Design review of a nanobody against a Thalassotalea antitoxin domain

The target was an antitoxin Xre/MbcA/ParS-like toxin-binding domain-containing protein from Thalassotalea, and the sequence used may be just one domain of it.

Target sequence: MKNDDLATILARHPKIHSSLLEVFKKEDVALRWLKSPRIQLGNKAPIDVLADDESAVEDLLYRIKTGDFS

Starting nanobody (VHH): DVQLVESGGGLVHPGGSLRLSCAASGRTDDILVMGWFRQAPGKDREFVAAISLVVNTTYYADSVQGRFTISRDNDKNSVYLQMNSLKPEDTAVYYCAADRISLRVSQPEEWAYWGRGTQVTVSS

The two are predicted to dock like this:
Amino acid sequence: MKNDDLATILARHPKIHSSLLEVFKKEDVALRWLKSPRIQLGNKAPIDVLADDESAVEDLLYRIKTGDFS
Amino acid sequence: DVQLVESGGGLVHPGGSLRLSCAASGRTDDILVMGWFRQAPGKDREFVAAISLVVNTTYYADSVQGRFTISRDNDKNSVYLQMNSLKPEDTAVYYCAADRISLRVSQPEEWAYWGRGTQVTVSS
Repeated sequence: MKNDDLATILARHPKIHSSLLEVFKKEDVALRWLKSPRIQLGNKAPIDVLADDESAVEDLLYRIKTGDFS
Repeated sequence: DVQLVESGGGLVHPGGSLRLSCAASGRTDDILVMGWFRQAPGKDREFVAAISLVVNTTYYADSVQGRFTISRDNDKNSVYLQMNSLKPEDTAVYYCAADRISLRVSQPEEWAYWGRGTQVTVSS
């Protein structure tokens, strides 16, 4: 519940919370995405970047939502 | 944790058609993209086509644009490659690929999961 609760992790990031559920539909799938290292974030997981660079996570989700896979 | 199985390859005359299938099984609910690569003997693996499983946007290599169509089943985690107007240059092993991370679909090193491949031979 605590560390694995999407609402708690994203309490200060409501745009990211809604974007994750829009893209992945399920909380456990969204959590796995947040915890997986991304080459676009210098091999850091999005959850580890939120405090320092929220916009990088938002931009990555925007690219996924719009199909910008180039 | 993801298995990809291709089918539908074979021998066909120039100008003919084939339809390749790829079925994904295992932990597939966070796969973002699926696609096809091909490799002719002595050549590097090259991008053919990809489809976003999030928004269904499709991407094609220039060499197949207008001749090949990638599509998917919404509920089965299967993708298909309809190959029309086949040429001898399309002869290759075709590999299904899938990924949870990649946003650079044309780069084979960006893809985590690969099938074993299916042979397509276009010969008169």

The site combined hydrophobic helix residues (Val23, Phe24, Leu60, Ile64), basic side chains (Arg32, Arg63, Lys65), a loop carrying Arg38 and Gln40, and the C-terminal tail around Phe69. Numbering is sequential along each chain and follows no antibody scheme. All structures and effects on binding here are a model's predictions, and none was measured. Each variant was made from the incumbent, the best design up to that point, and compared with it.

L103T left predicted affinity about the same, and the starting design stayed. In CDR3, Leu103 had rested against the target's Gln40, Leu60, Arg63 and Phe69, with a backbone hydrogen bond to Ser70. The smaller threonine kept only Arg63 and a new hydrogen bond to Gln40, which may have offset the lost packing.

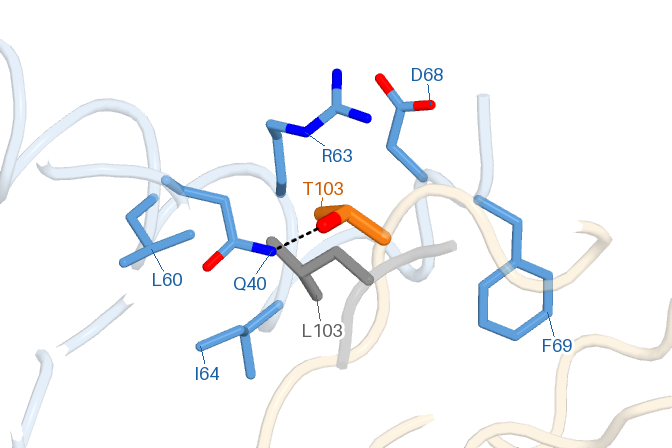
L103T beside target Gln40, Leu60, Arg63 and Phe69, with the old side chain gray, the new one orange and target residues blue. In every panel, a dashed line is a polar contact in that particular model; the discussion ignores those that don't recur across predictions.

R100H was expected to enhance affinity greatly and became the incumbent. Arg100 in CDR3 had made only a backbone hydrogen bond to the target's Arg38. Histidine lay against Arg38, hydrogen-bonded to it and added a backbone bond to target Trp33. Nearby, binder Asp99 and Ile101 picked up target Gln40, although a few contacts elsewhere were lost. A compact, mostly neutral ring plausibly suited Arg38 better than a second positive charge did.

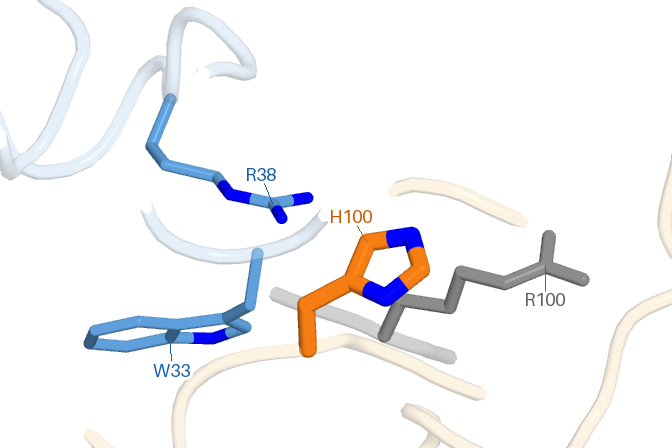
R100H with target Trp33 and Arg38.

D29K + D30S + L103R was far less likely to bind, by the model, and was dropped. Both CDR1 aspartates had formed salt bridges with the target's Arg32, while Leu103 had touched target Leu60 and Arg63. The variant could not be placed reliably, so its contacts are unknown. Removing two acids and adding two bases near target arginines was probably unfavorable.

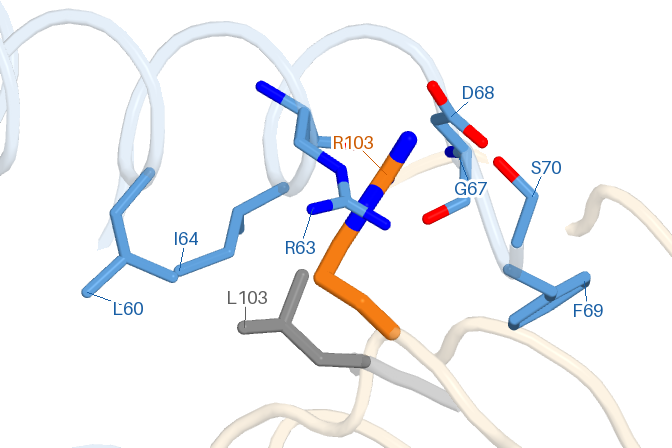
L103R, overlaid on the earlier design's pose, near target Leu60, Arg63 and Phe69.

With V33I + Y59G + R104A, predicted affinity fell sharply. All three positions bordered the target's Phe69. Isoleucine at binder position 33 touched it more than valine had, but glycine gave up the packing of the CDR2 tyrosine, and Ala104 lacked the backbone hydrogen bond that Arg104 had made. A looser hold on the target's tail could explain the loss, though no single mutation can be blamed.

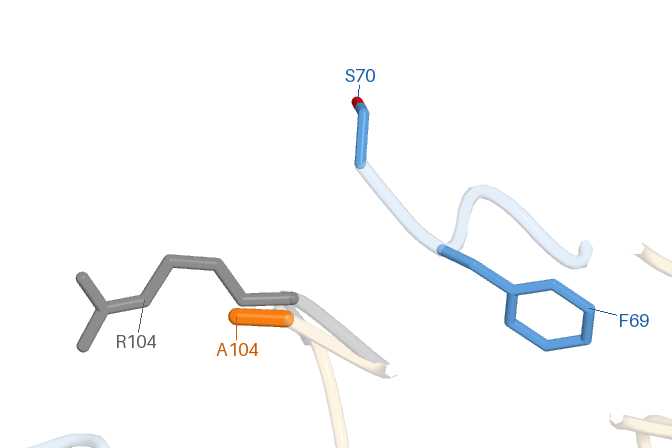
R104A with target Phe69 and Ser70.

N56G + Q107R + E110Y was expected to enhance affinity, and all three mutations were carried forward. Positions 56 in CDR2 and 107 in CDR3 made no lasting target contact before or after. Tyr110 kept the glutamate's backbone hydrogen bond to target Gln40 and added packing against Ile39 and Gln40. That made the aromatic ring the likeliest contributor, but it was never tested alone.

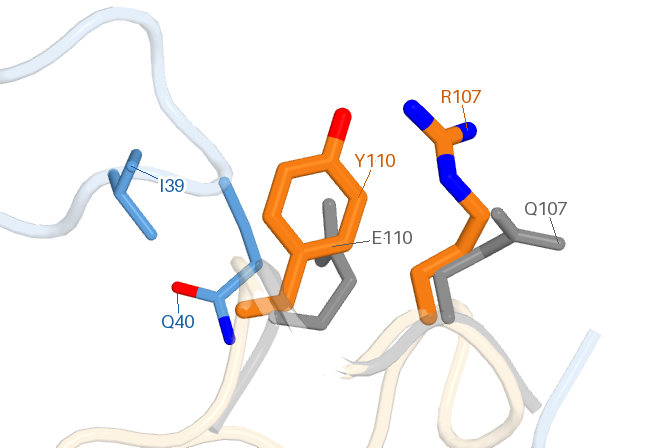
E110Y and Q107R with target Ile39 and Gln40.

S102G was more likely to bind, by the model, and took over as the incumbent. Ser102 in CDR3 had leaned on the target's Phe69, whereas glycine only grazed it. Binder Val33 now packed against Phe69 and Leu103 regained target Gln40, while binder Val54, Thr57 and Ile101 each lost a contact. Removing the side chain may have let the loop settle around the tail.

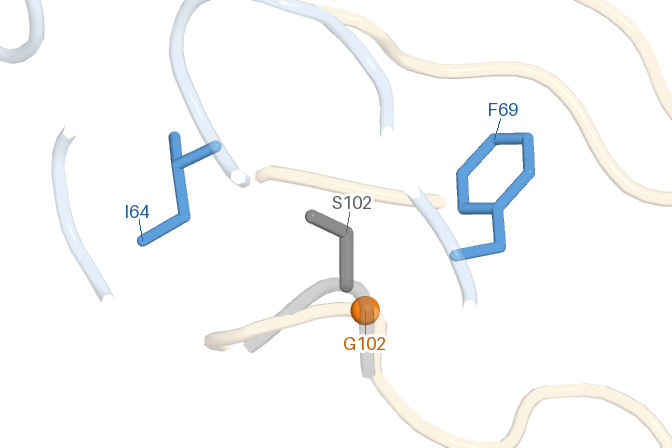
S102G with target Ile64 and Phe69.

H100D was expected to reduce affinity, so histidine stayed. Aspartate kept the backbone bond to target Trp33, touched both Trp33 and Arg38, and formed a salt bridge with Arg38. In CDR1, however, Asp29 switched its salt bridge from target Arg32 to Lys26, and Asp30 left target Phe24. The new charge pair apparently did not make up for the missing ring and these shifts.

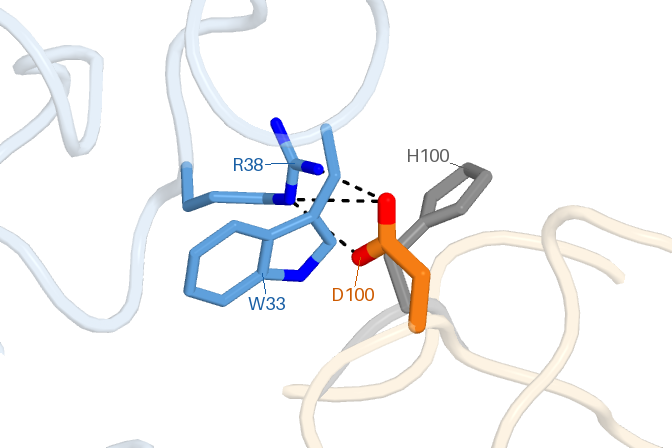
H100D with target Trp33 and Arg38.

The model made D29N + D99E + Y110N much less likely to bind. Neutral Asn29 still touched target Val29 but lost the salt bridge to Arg32. The longer Glu99 lost the aspartate's hydrogen bond to target Gln40, and Asn110 merely brushed Ile39 where tyrosine had engaged Ile39 and Gln40. Three contact points weakened together, so their shares could not be separated.

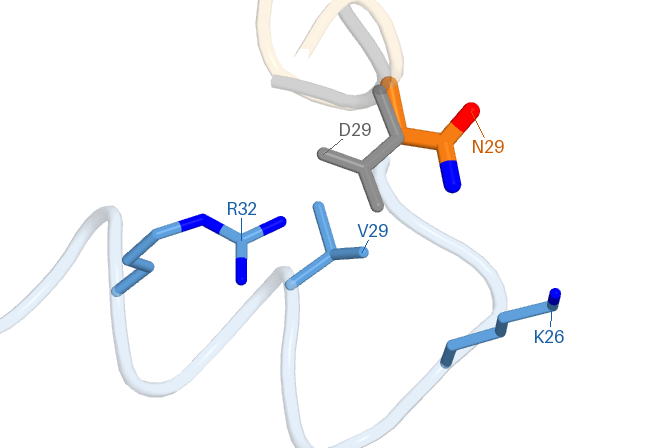
D29N with target Lys26, Val29 and Arg32.

H100Q lowered expected affinity and was not kept. Glutamine reproduced histidine's hydrogen bonds to target Trp33 and Arg38 and its packing against Arg38, so the contacts did not explain the result. A rigid ring may simply fit there better than a flexible amide.

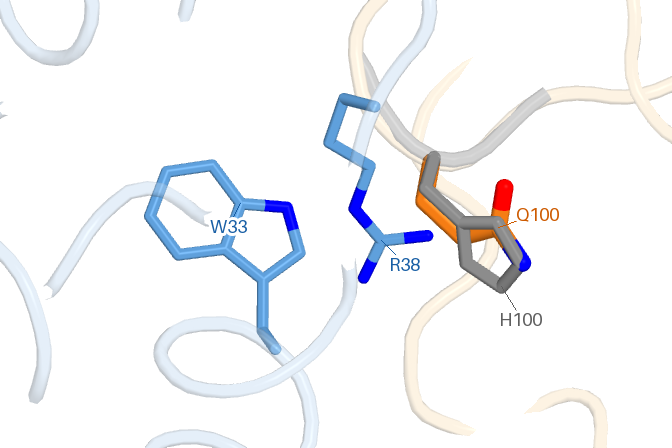
H100Q with target Trp33 and Arg38.

V55S made no real difference to the prediction, and valine remained. This CDR2 position traded contact with the target's Lys65 for Thr66, and binder Val33 slipped off target Phe69. A hydrophobic side chain did not seem essential at position 55.

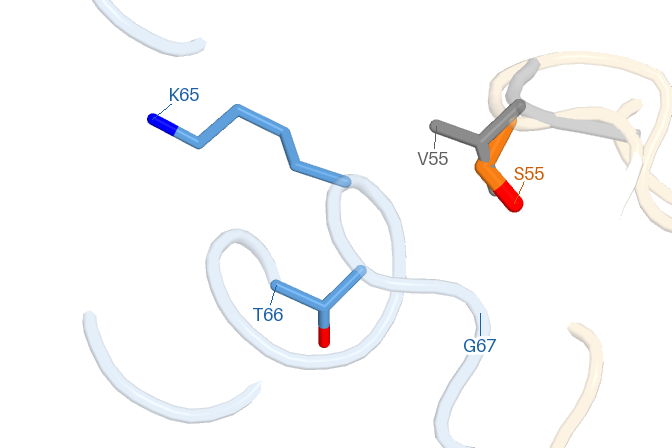
V55S with target Lys65, Thr66 and Gly67.

L32F + I51F + R104I was expected to reduce affinity severely. Binder Phe32 met the same target residues as leucine had (Val23, Phe24 and Ile64), Phe51 stayed marginal to target Phe69, and Ile104 kept the backbone bond to it. Elsewhere, some contacts appeared, while binder Asp30, Leu103 and Tyr110 lost their packing with target Phe24, Leu60 and Gln40, respectively. The added bulk may have nudged the loops out of place, but the contacts gave no clear cause.

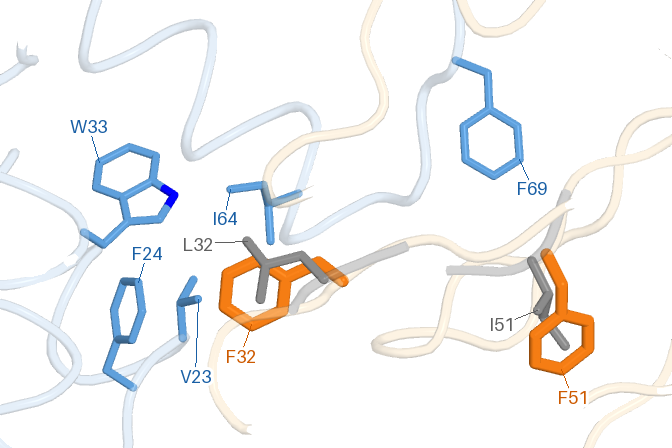
L32F and I51F with target Val23, Phe24, Ile64 and Phe69.

V55T was about as likely to bind as the incumbent, by the model, and did not replace it. Threonine, similar in shape to valine, kept the contact with target Lys65 and added Thr66. As with serine, a hydroxyl was tolerated without evident benefit.

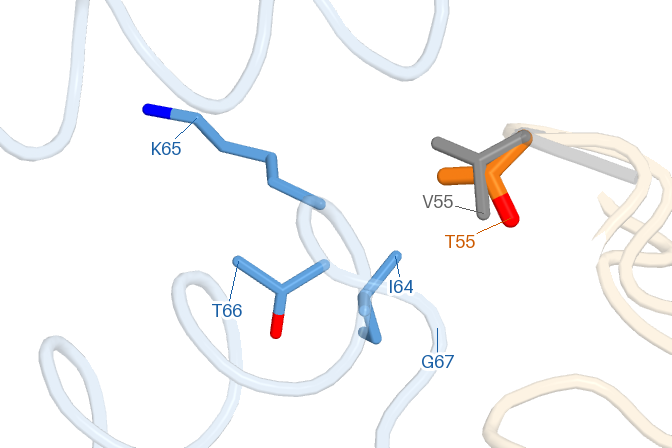
V55T with target Ile64, Lys65, Thr66 and Gly67.

For V55L + Y59L + G102V, the prediction was a large loss of affinity. Leu55 reached target Thr66 as well as Lys65, and Leu59 still touched target Phe69. Val102 pressed against target Ile64 and Phe69 where glycine had left room, while binder Val33 lost Phe69 and Leu103 lost Leu60. Crowding at 102 would agree with the earlier gain from glycine, although losing the ring of Tyr59 could also have mattered.

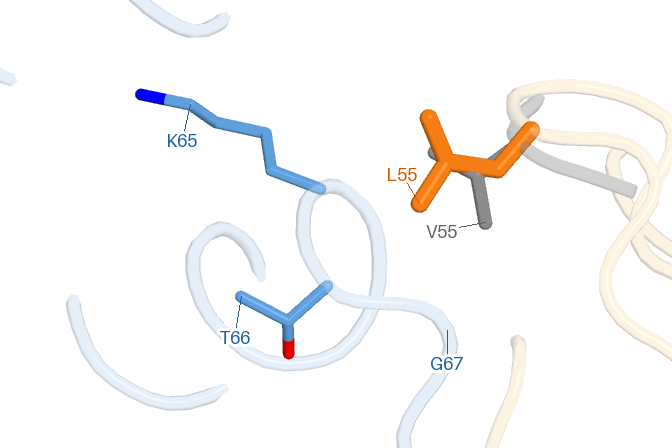
V55L with target Lys65, Thr66 and Gly67.

H100N was far less likely to bind, by the model. Asparagine kept histidine's hydrogen bonds and touched both target Trp33 and Arg38, but CDR1 shifted as it had with aspartate: Asp29 left target Arg32 for Lys26, and Asp30 lost Phe24. Lacking both histidine's ring and aspartate's salt bridge may explain the size of the drop.

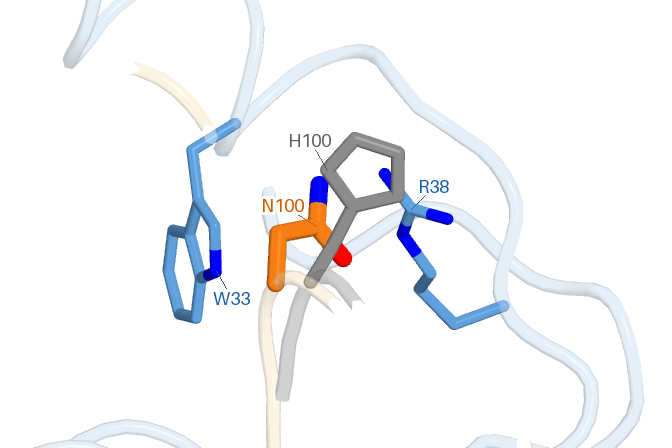
H100N with target Trp33 and Arg38.

I31L + H100D + S106T was expected to reduce affinity. Binder positions 31 and 106 had no persistent target contact in either form. Asp100 again paired with target Arg38, and binder Asp30 again lost target Phe24. The outcome resembled that of H100D alone, suggesting that the two conservative mutations did little.

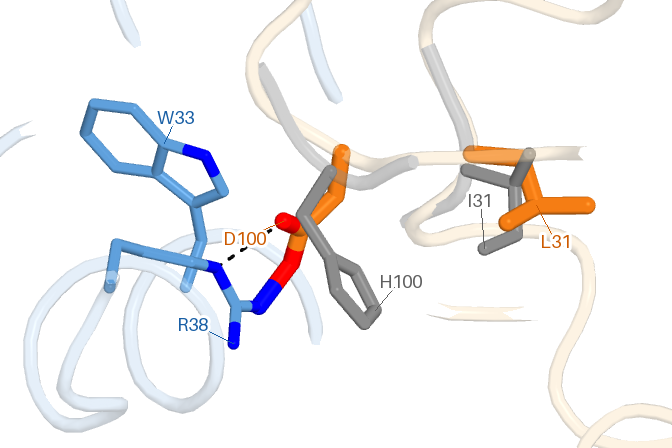
H100D and I31L with target Trp33 and Arg38.

Predicted affinity was essentially unchanged by I101V, so isoleucine was retained. Valine kept this CDR3 position's contacts with target Arg38, Gln40 and Leu60 and added Ile64, while binder Tyr110 lost its backbone bond to Gln40. Either branched hydrophobic residue seemed to fit.

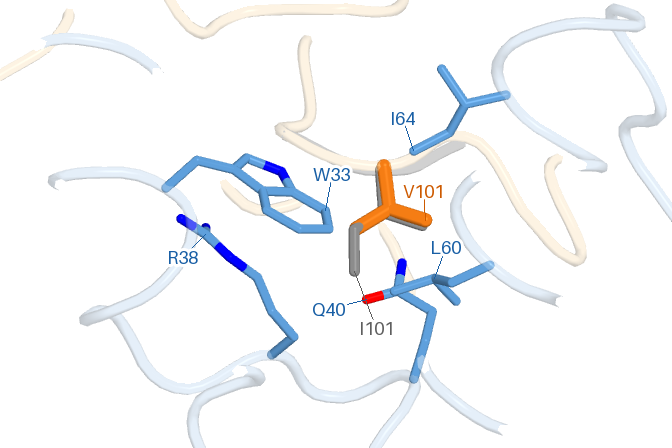
I101V with target Trp33, Arg38, Gln40, Leu60 and Ile64.

V55I + H100D + Y110N was less likely to bind, by the model. Ile55 moved from target Lys65 to Thr66, and Asn110 held on to target Gln40 but not Ile39. Asp100 formed its salt bridge to Arg38, with the same CDR1 shifts seen for H100D alone. That mutation could account for the loss, leaving the value of Tyr110 unsettled.

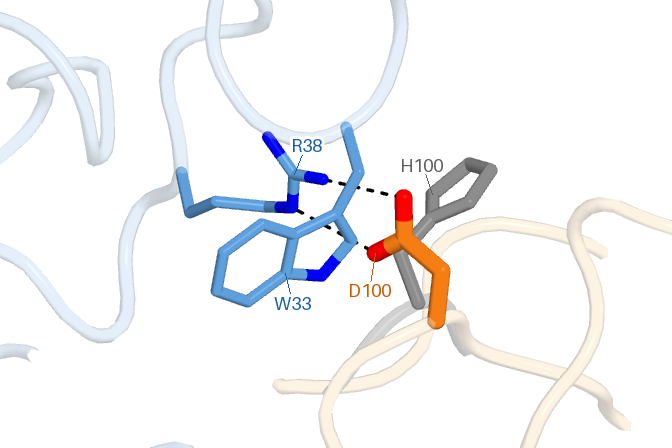
H100D with target Trp33 and Arg38.

The best design overall carried N56G + R100H + S102G + Q107R + E110Y. It was expected to bind far better than the start, and its interface was modelled with confidence.

Final sequence: DVQLVESGGGLVHPGGSLRLSCAASGRTDDILVMGWFRQAPGKDREFVAAISLVVGTTYYADSVQGRFTISRDNDKNSVYLQMNSLKPEDTAVYYCAADHIGLRVSRPEYWAYWGRGTQVTVSS

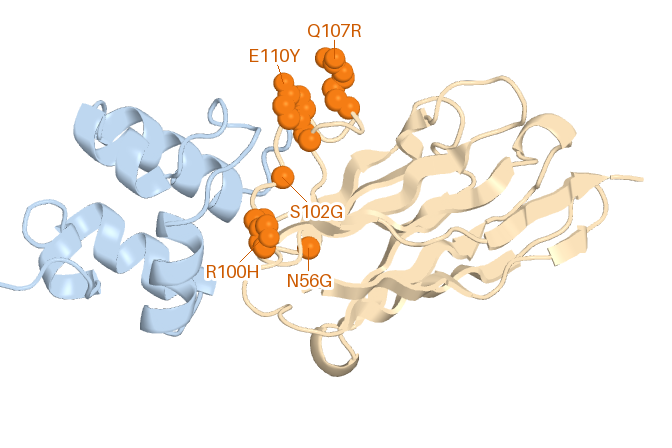
The final complex, with the target pale blue, the binder pale orange and side chains that differ from the start as orange spheres.

The predictions favored, most clearly, histidine at binder position 100 against the target's Trp33 and Arg38, and glycine at 102 beside Phe69. Binder position 101 accepted isoleucine or valine, 103 leucine or threonine, and 55 valine, serine or threonine. With support only from combined mutations, the predictions also favored CDR1 aspartates facing target Arg32, binder Leu32 on the Val23, Phe24 and Ile64 patch, Asp99 and Tyr110 at target Gln40, and Tyr59 and the backbone of Arg104 holding target Phe69. They argued against arginine, aspartate, asparagine or glutamine at 100 and, more tentatively, against added positive charge facing the target's arginines or extra bulk at binder positions 32, 51 and 102.